The target was a bacterial CYTH domain-containing protein.

Target sequence: MATNHEIEFKQMITASIYNKLQEKYFKDSVLFKQVNYYIDTPDFKLKEHRSALRIRVKDNQYEMTLKTPAKVGLLEYNYIVDIKPEMNLIISNDNLPDDIRQIIVEQFGVKDTTLSILGALTTYRQETKYKGDLLVLDKSEYFDTTDYELEFEVKDYNQGLQKFQSLLNELNLEHHQPLNKVQRFFKKKETLSNNIN

Starting nanobody, numbered sequentially along the chain: EVKLVESGGGLVQPGGSLRLSCAASGSIFILDLMGWYRQTPGKQRDLVADIFSNGYPNYGDSVKGRFTISRDNTKNTVYLQMNSLKPEDTAVYYCYGLDYFGTEYWGQGTQVTVSS

Backbone model:
């Protein structure tokens, strides 16, 4: 389910700034790893229906999530599954949870044996409190790319923006909101497909 | 299906102002990013400005301080207020949209001409 009214500011950072932040603000924070394997057809049928399917690997569990549009925000269908994700794995429609299968087969018209794992997005994440709001430090790896991102999740837009921009000024950074990780992942996938051509 | 419909282009004298608008029809959900690109003949499209659904804007260097982008999420509409227009701002302006999953949408473009 979409969370209510969370406001999030983001900033791409360099490896050097990542290391500085890690030491200054995240020294005592637990670093944990999660891997998201994104699934679609070769002609991107799920993306065409403004939806995304993934298997997240965390703590030896496999969590399948379908995100699909709703009138307000997104609908999320979340299940623990026995599908161990591997690159290029073909996923049978019969192995999908019932709700997810019904949407993909009946609403999107996706034929069996056309879903496959397109790639993985690995995130190394640390979290801490900064001035009463949630500060998140991410290192992300996908395809041949590594990038670093600072996120700030706040309850009030104006106060949160002031806090975040004050932190960025301390780091000599001008605030520039980036695309989200899913958008960056798929843009990279598209670029690699064009170059292989 | 989702369509982006621009309005507000035209001819204006240097130093003048125009306001562009673009509505996303055919979608019941909010686009994650909406914005404007511009293109002069023989060149690639350049970012003018974009704005995320949380209201945070980004601007191209040549328009900072002169242009203001805003959006109304209840109308799924993005606006570009263009002040202090220069002949160099003459271009076709394209509305741009991006959903949460990375699908891009483009408008058909609207001509902006700045000349005396």
């Amino acid at each position: 389910m979409a969370t209510n009214h969370e406001i999030e500011f983001k900033q791409m950072i360099t490896a050097s700034i990542y290391n500085k932040l890690q030491e200054k603000y995240f020294k005592d924070s637990v670093l944990f790893k999660q891997v998201n394997y994104y699934i679609d057809t070769p002609d991107f049928k799920l993306k065409e229906h403004r939806s995304a399917l993934r298997i997240r690997v965390k703590d030896n569990q496999y969590e399948m999530t379908l995100k699909t549009p709703a009138k307000v925000g997104l609908l999320e269908y979340n299940y623990i599954v026995d599908i161990k994700p591997e690159m290029n794995l073909i996923i049978s429609n019969d192995n999908l949870p019932d709700d997810i299968r019904q949407i993909i087969v009946e609403q999107f018209g996706v034929k069996d044996t056309t879903l496959s794992i397109l790639g993985a997005l690995t995130t190394y994440r640390q979290e801490t409190k900064y001035k009463g709001d949630l500060l998140v430090l991410d290192k992300s790896e996908y395809f041949d790319t590594t990038d670093y991102e600072l996120e700030f999740e706040v309850k009030d837009y104006n106060q949160g923006l002031q806090k975040f921009q004050s932190l960025l000024n301390e780091l000599n950074l001008e605030h520039h909101q980036p695309l989200n990780k899913v958008q960056r992942f798929f843009k990279k996938k598209e670029t690699l497909s064009n170059n292989i051509n | 299906e989702v369509k982006l419909v621009e309005s507000g282009g035209g001819l204006v004298q240097p130093g003048g102002s125009l306001r562009l608008s673009c509505a996303a029809s055919g979608s019941i959900f909010i686009l994650d990013l909406m914005g404007w690109y511009r293109q002069t003949p023989g060149k690639q499209r350049d970012l003018v400005a974009d704005i995320f659904s949380n209201g945070y804007p980004n601007y191209g260097d040549s328009v900072k301080g002169r242009f203001t982008i805003s959006r109304d999420n209840t109308k799924n509409t993005v606006y570009l207020q263009m002040n202090s227009l220069k002949p160099e701002d003459t271009a076709v302006y394209y509305c741009y949209g991006l959903d949460y999953f990375g699908t891009e949408y483009w408008g058909q473009g609207t001509q902006v001409t700045v000349s005396s």

All structures and binding changes here are computed predictions, not measurements.

The first mutant was Phe52→Ile, in CDR2, where the ring lay against target Gln177 and Pro178. Honestly, in the model it looked like a step backward. Isoleucine kept Gln177 but not Pro178, and binder Tyr56 lost its hydrogen bond to the backbone of target His175. The smaller side chain probably covered this loop less well.

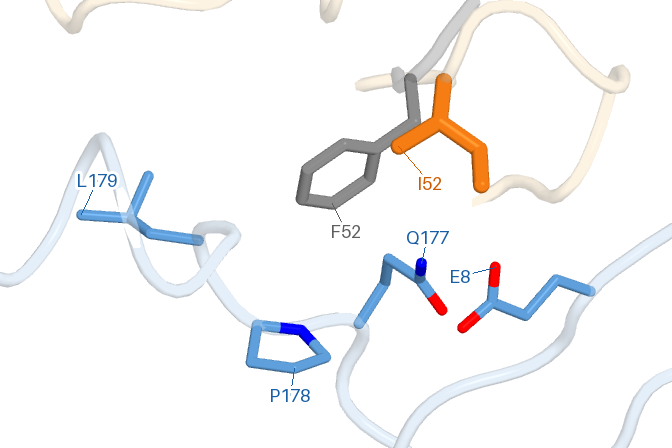
Phe52→Ile near target Gln177 and Pro178, with the old side chain gray, the new one orange and target residues blue. The close-ups each come from a single predicted structure, whose polar contacts are dashed; the text goes by what most predictions agree on, which may be fewer bonds.

Phe29→Ile + Phe52→Val + Leu98→Tyr changed each CDR, at residues touching target Arg50 and Pro69, Gln177 and Pro178, and Gln183, respectively. The variant was predicted to bind far less avidly than the starting design. Tyr98 added target Leu179, but Ile29 only grazed Gly73 and Val52 had no lasting contact. Losing both rings' packing may have outweighed that addition.

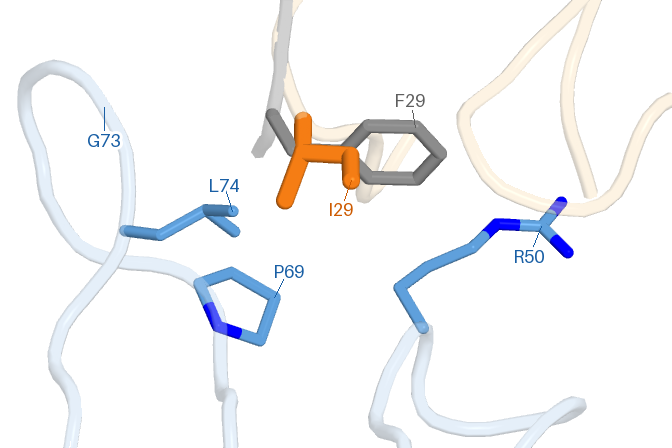
Phe29→Ile near target Arg50, Pro69 and Gly73, with the old binder laid onto the new pose.

Next came Phe52→Tyr + Asn54→Val + Tyr100→Leu. Besides altering the CDR2 ring, this replaced Asn54, which hydrogen-bonded to the backbone of target Glu8, and CDR3's Tyr100, which bonded to target Lys67 and Asn180 and leaned on Leu74 and Val182. Predicted affinity fell steeply. The complex could not be modelled reliably, so the contacts offered no explanation.

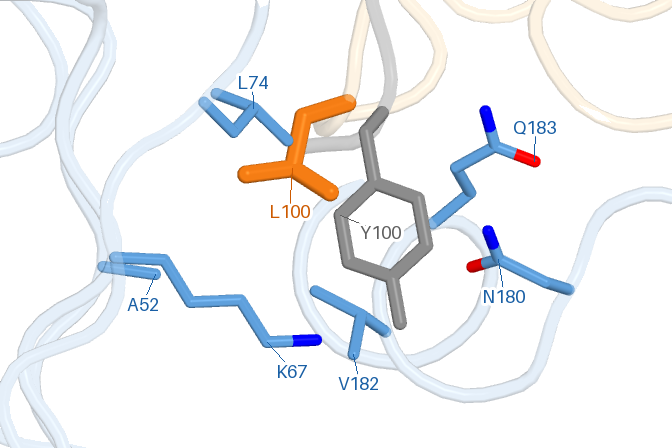
Tyr100→Leu near target Lys67, Leu74, Asn180 and Val182.

Tyr96→Phe removed a hydroxyl from a CDR3 residue with no persistent target contact. The binder was predicted to bind with about the same strength, and the mutation was not kept. Phe96 also stayed clear of the target, so the hydroxyl presumably mattered little.

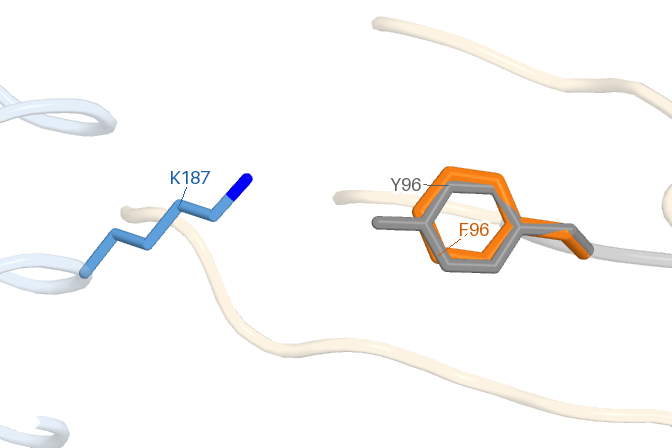
Tyr96→Phe, shown with target Lys187.

Phe29→Glu + Tyr56→Glu + Phe101→Tyr altered three aromatics. Phe29 rested on target Arg50 and Pro69; Tyr56 lay along Leu161, His175 and Gln177, hydrogen-bonding to His175; and Phe101 nestled among Arg50, Ser51, Ala52, Lys67 and Leu74. This looked like a loss in predicted binding. Glu29 formed a salt bridge with target Arg50, Glu56 bonded to Tyr157 and His175, and Tyr101 traded Lys67 and Leu74 for Lys47 and Val182. The new polar contacts may not have repaid the cost of stripping water from these groups.

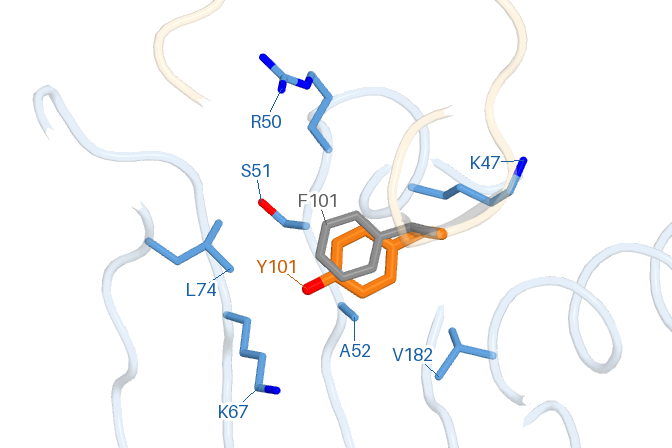
Phe101→Tyr among target Lys47, Arg50, Ser51, Ala52, Lys67, Leu74 and Val182.

Asp32→Leu + Glu104→Leu replaced a CDR1 residue hydrogen-bonded to target Gln183 and a CDR3 residue with no regular partner. The variant was expected to bind much less avidly than the starting design. No trustworthy binding mode emerged. Leucine cannot make Asp32's bond, a plausible cause, though neither mutation was tested alone.

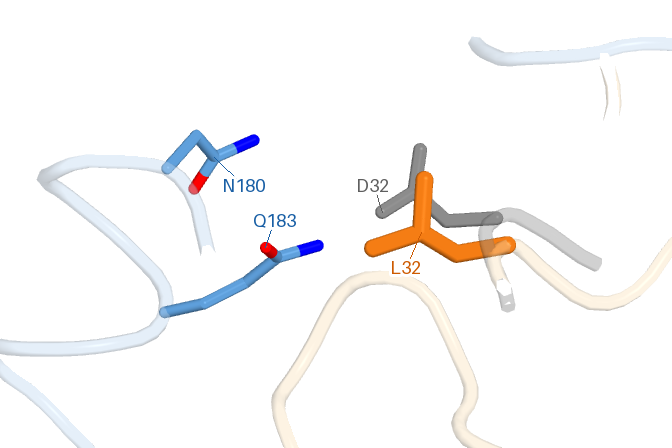
Asp32→Leu near target Asn180 and Gln183.

Ile28→Asp changed a CDR1 residue that sat against target Lys71. Predicted affinity rose sharply, and this became the working design. Asp28 only brushed target Ala70 and Lys71, while elsewhere binder Tyr56 bonded to target Gln165 and the Gly102 backbone to target Lys47. Residue 28's own contacts did not explain the gain; perhaps removing isoleucine let the binder settle differently.

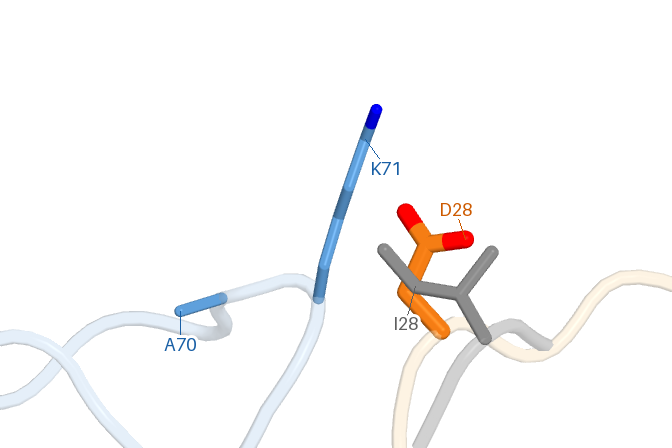
Ile28→Asp beside target Ala70 and Lys71.

In Asn54→Gln + Tyr56→Phe + Leu98→Val, the outgoing residues engaged the target's Glu8 backbone; Leu161, Gln165, His175 and Gln177; and Leu179 and Gln183, respectively. Modelled binding strength was essentially unchanged, so the working design stood. Gln54 bonded to the backbone of target Glu6 and Glu8, and Phe56 reached Phe9 and Tyr157. Val98, however, hardly met Gln183, and binder Asn58 let go of target His176 and Gln177. Gains and losses may have cancelled.

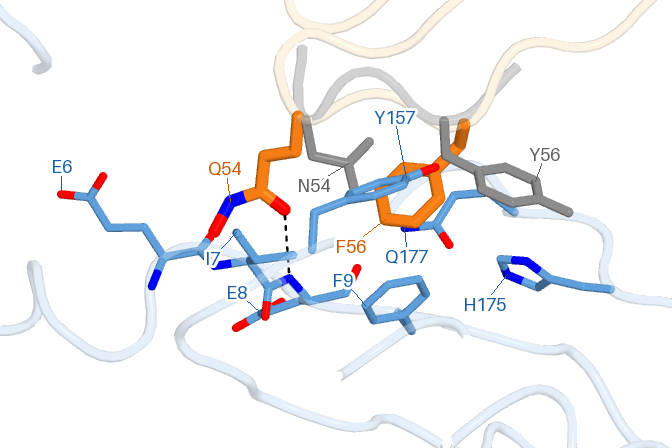
Tyr56→Phe + Asn54→Gln near target Glu6, Glu8, Phe9, Tyr157, His175 and Gln177.

Phe29→Val + Tyr56→Pro removed the rings lying against target Arg50 and against the patch around His175. Honestly, this looked like an improvement in the model, and both mutations were carried forward. Val29 touched target Pro69, while Pro56 fitted against Phe9, Tyr157, His175 and Gln177. Binder Ser27 bonded to target Arg50, and Asn54 now paired with target Glu8 backbone to backbone. Proline may have stiffened CDR2 in a useful shape, though its share was not isolated.

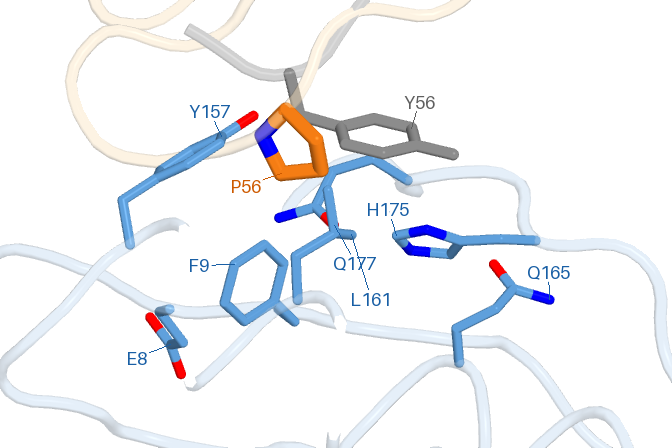
Tyr56→Pro near target Glu8, Phe9, Tyr157, His175 and Gln177.

Val29→Phe + Pro57→Ile + Tyr100→Asp followed. Val29 contacted target Pro69, Pro57 skimmed Tyr157, and Tyr100 now rested on Asn180, bonding to it through its own backbone. The variant was predicted to bind more avidly than the working design and replaced it. Phe29 covered target Arg50 and Pro69 again, Ile57 remained peripheral, and Asp100 kept the backbone bond. Binder Gly55 gained a backbone bond to target Tyr157, although Phe52 slipped off Pro178 and Leu179. An acid might suit the lysine- and arginine-bearing surface facing CDR3, but Asp100 made no salt bridge and the credit could not be divided.

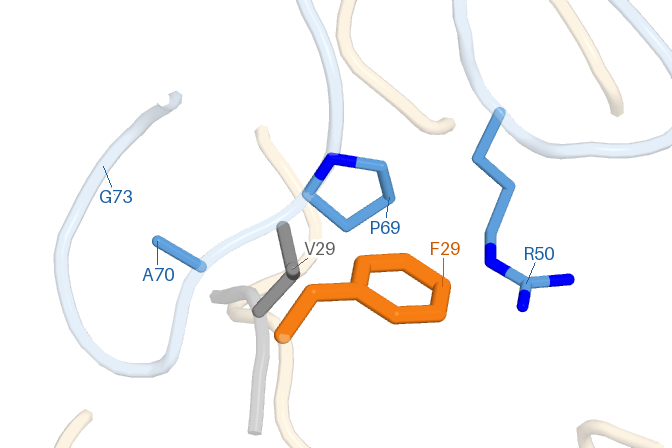
Val29→Phe near target Arg50 and Pro69.

Phe29→Ile, alone this time, replaced the ring on target Arg50 and Pro69. Predicted affinity held steady, and phenylalanine stayed. Ile29 retained Pro69, while binder Asp99 moved against target Arg50. An aliphatic side chain apparently sufficed here, hinting that this mutation was not the main problem in the earlier triple mutant.

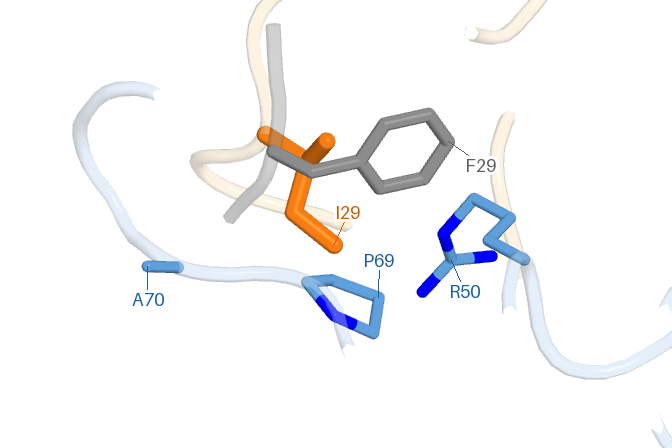
Phe29→Ile near target Arg50, Pro69 and Ala70.

Asp28→Gly deleted a side chain in glancing contact with target Ala70 and Lys71. The binder was expected to bind about as strongly as before, and Asp28 was retained. Glycine skirted the same residues. The earlier gain therefore probably owed more to losing isoleucine than to acquiring a charge.

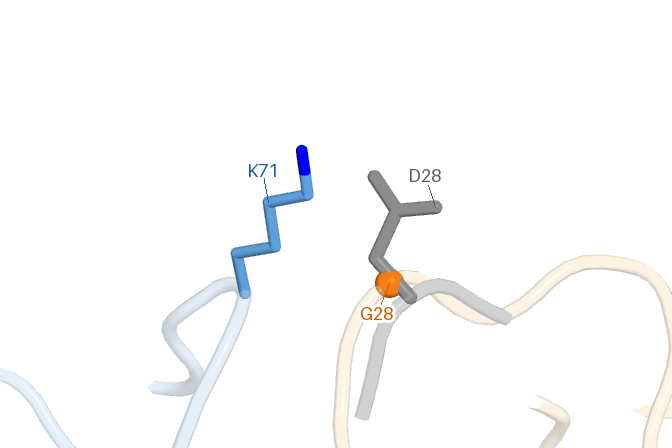
Asp28→Gly beside target Lys71.

Phe52→Leu + Asp100→Asn + Phe101→Ile changed the ring on target Gln177, the backbone partner of Asn180, and the ring enclosed by Arg50, Ser51, Ala52, Lys67, Leu74 and Val182. In the model it was a long step backward. Leu52 and Asn100 preserved their contacts, but Ile101 lost target Ala52, Lys67 and Leu74 while picking up Lys47. An underfilled pocket was the most visible suspect, although the other mutations could have contributed.

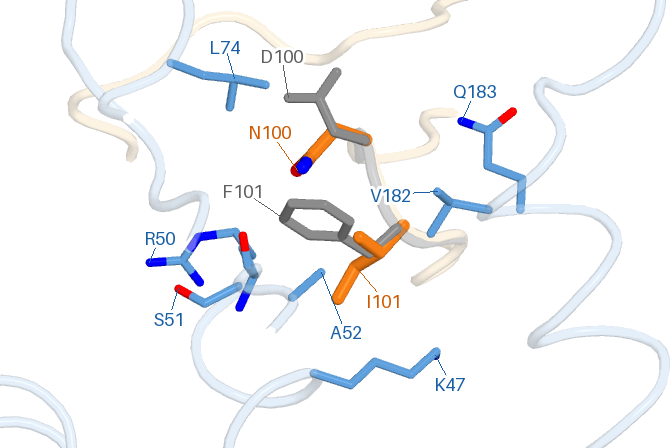
Phe101→Ile + Asp100→Asn near target Arg50, Ser51, Ala52, Leu74 and Val182.

In Leu33→Lys + Gly102→Ser + Thr103→Ala, CDR1's Leu33 lay at the fringe of target Leu179, Gly102 just reached Lys47 and Gln183, and Thr103 hydrogen-bonded to Lys47. The variant was predicted to bind far less avidly than the working design. Lys33 stayed marginal and Ser102 bonded to the backbone of target Gln183, but Ala103 could not bond to Lys47, and binder Asp100 lost its link to target Asn180. Replacing a flexible glycine may also have distorted CDR3.

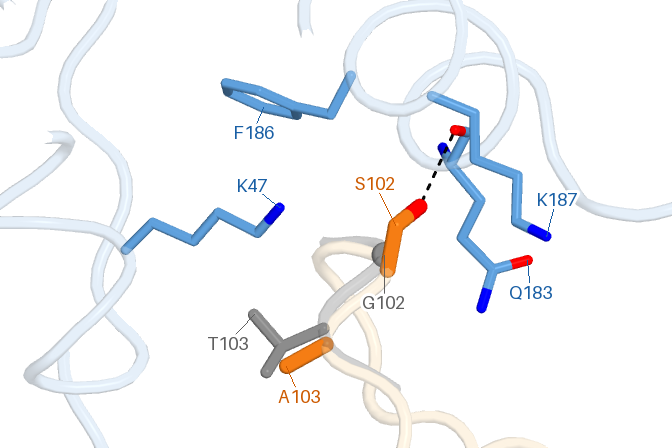
Gly102→Ser + Thr103→Ala near target Lys47 and Gln183.

Pro56→Phe + Leu98→Val + Asp100→Tyr replaced residues engaging target Phe9 and Gln177, Leu179 and Gln183, and Asn180, respectively. Computed affinity went down. Phe56 spread onto target Ile7, Glu8 and Tyr157, yet binder Gly55 lost its bond to Tyr157. Val98 fell short of its partners, and Tyr100 reached target Leu74 without the Asn180 bond. Broader aromatic contact apparently did not compensate for these losses.

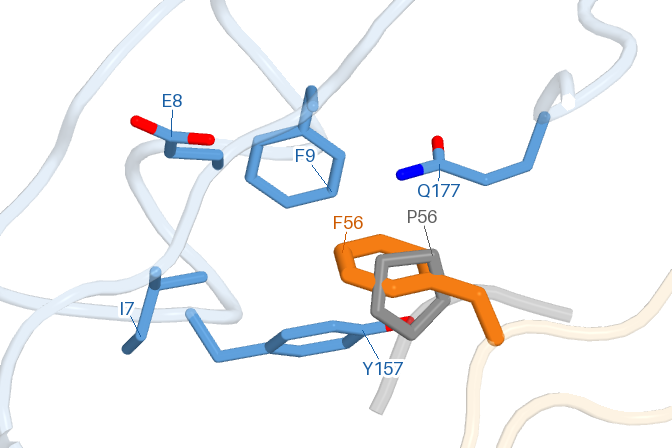
Pro56→Phe near target Ile7, Glu8, Phe9, Tyr157 and Gln177.

Pro56→Tyr + Asp100→Phe + Thr103→Asn exchanged the proline on target Phe9 and Gln177 and the residues bonded to Asn180 and Lys47. The binder was predicted to bind much less strongly. Tyr56 regained its bonds to target His175, Phe100 held Asn180, and Asn103 bonded to Lys47, while binder Asn58 lost its packing against target His176 and Gln177. That hardly explained so large a drop; losing proline's rigidity or the charge at 100 may have mattered.

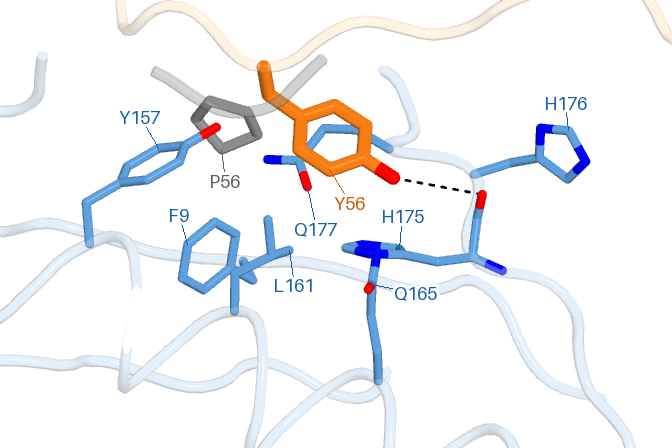
Pro56→Tyr near target Phe9, Leu161, His175, His176 and Gln177.

Asp28→Glu + Pro56→Tyr + Thr103→Glu changed the residues near target Lys71, against Phe9 and Gln177, and bonded to Lys47. Honestly, predicted binding looked far worse. Glu28 stayed peripheral, and Tyr56 bonded to the backbone of target His175 while binder Asn58 again lost packing on Gln177. Glu103 formed a salt bridge with target Lys47 but also approached Glu190. Repulsion there, or the bulkier residue 56, could have been responsible.

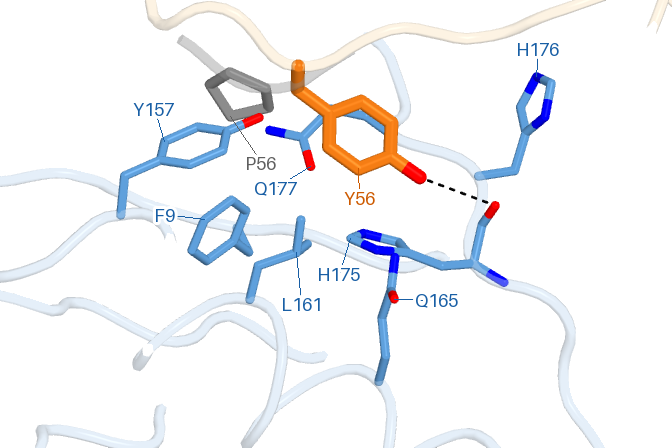
Pro56→Tyr near target Phe9, His175, His176 and Gln177.

Tyr105→Phe trimmed a CDR3 residue that lightly contacted target Arg50. The variant was predicted to bind about as well as the working design and was not adopted. Phe105 settled against Arg50, but that extra packing seemed to be worth little.

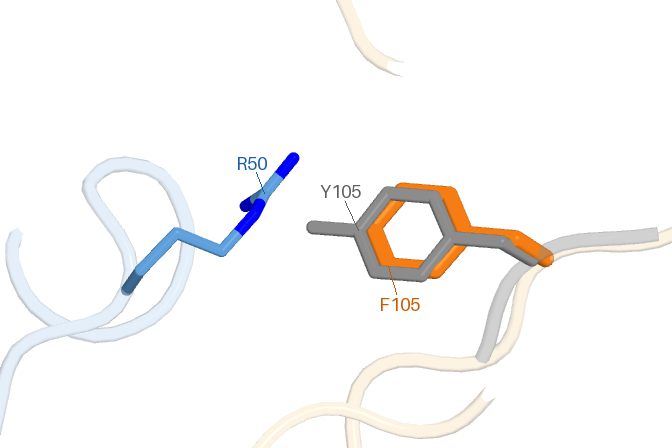
Tyr105→Phe beside target Arg50.

The best design overall carried Ile28→Asp + Tyr56→Pro + Pro57→Ile + Tyr100→Asp, with Phe29 restored. It was predicted to bind far better than the starting nanobody, through a confidently modelled interface.

Final sequence: EVKLVESGGGLVQPGGSLRLSCAASGSDFILDLMGWYRQTPGKQRDLVADIFSNGPINYGDSVKGRFTISRDNTKNTVYLQMNSLKPEDTAVYYCYGLDDFGTEYWGQGTQVTVSS

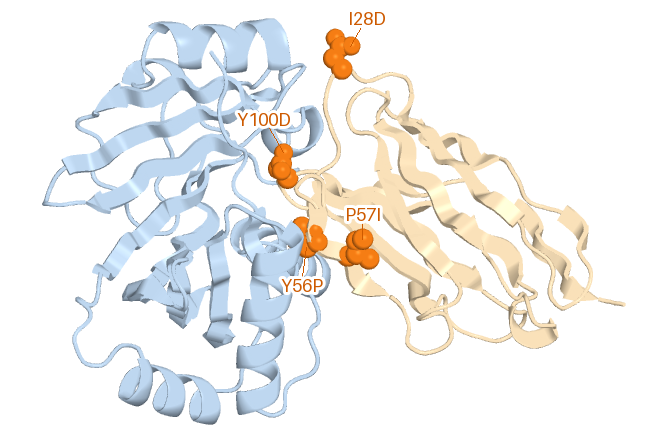
The final complex, with the target pale blue, the binder pale orange and side chains that differ from the start as orange spheres.

The predictions favor a binder that sets Phe101 into the pocket lined by target Arg50, Ser51, Ala52, Lys67, Leu74 and Val182, and holds the target's stretch from His176 to Gln183 with Phe52, Asn58 and Leu98. Polar support comes from binder Asp32 and the Asp99 backbone to target Gln183, the Asp100 backbone to Asn180, the Gly55 backbone to Tyr157, Thr103 to Lys47, and framework Lys64 to Glu174. The models prefer a compact proline at binder position 56, against target Phe9 and Gln177, and aspartate or glycine over isoleucine at 28. Position 29 accepts phenylalanine or isoleucine against target Pro69, while the hydroxyls at 96 and 105 appear dispensable.

The predictions argue against shrinking Phe52 and, less certainly because those mutations came in groups, against replacing Asp32, Phe101, Gly102 or Thr103, or returning aromatics to 56 and 100. They also discourage adding an acid merely to make a salt bridge, especially near target Glu190, since neither mutant that gained one this way improved predicted binding.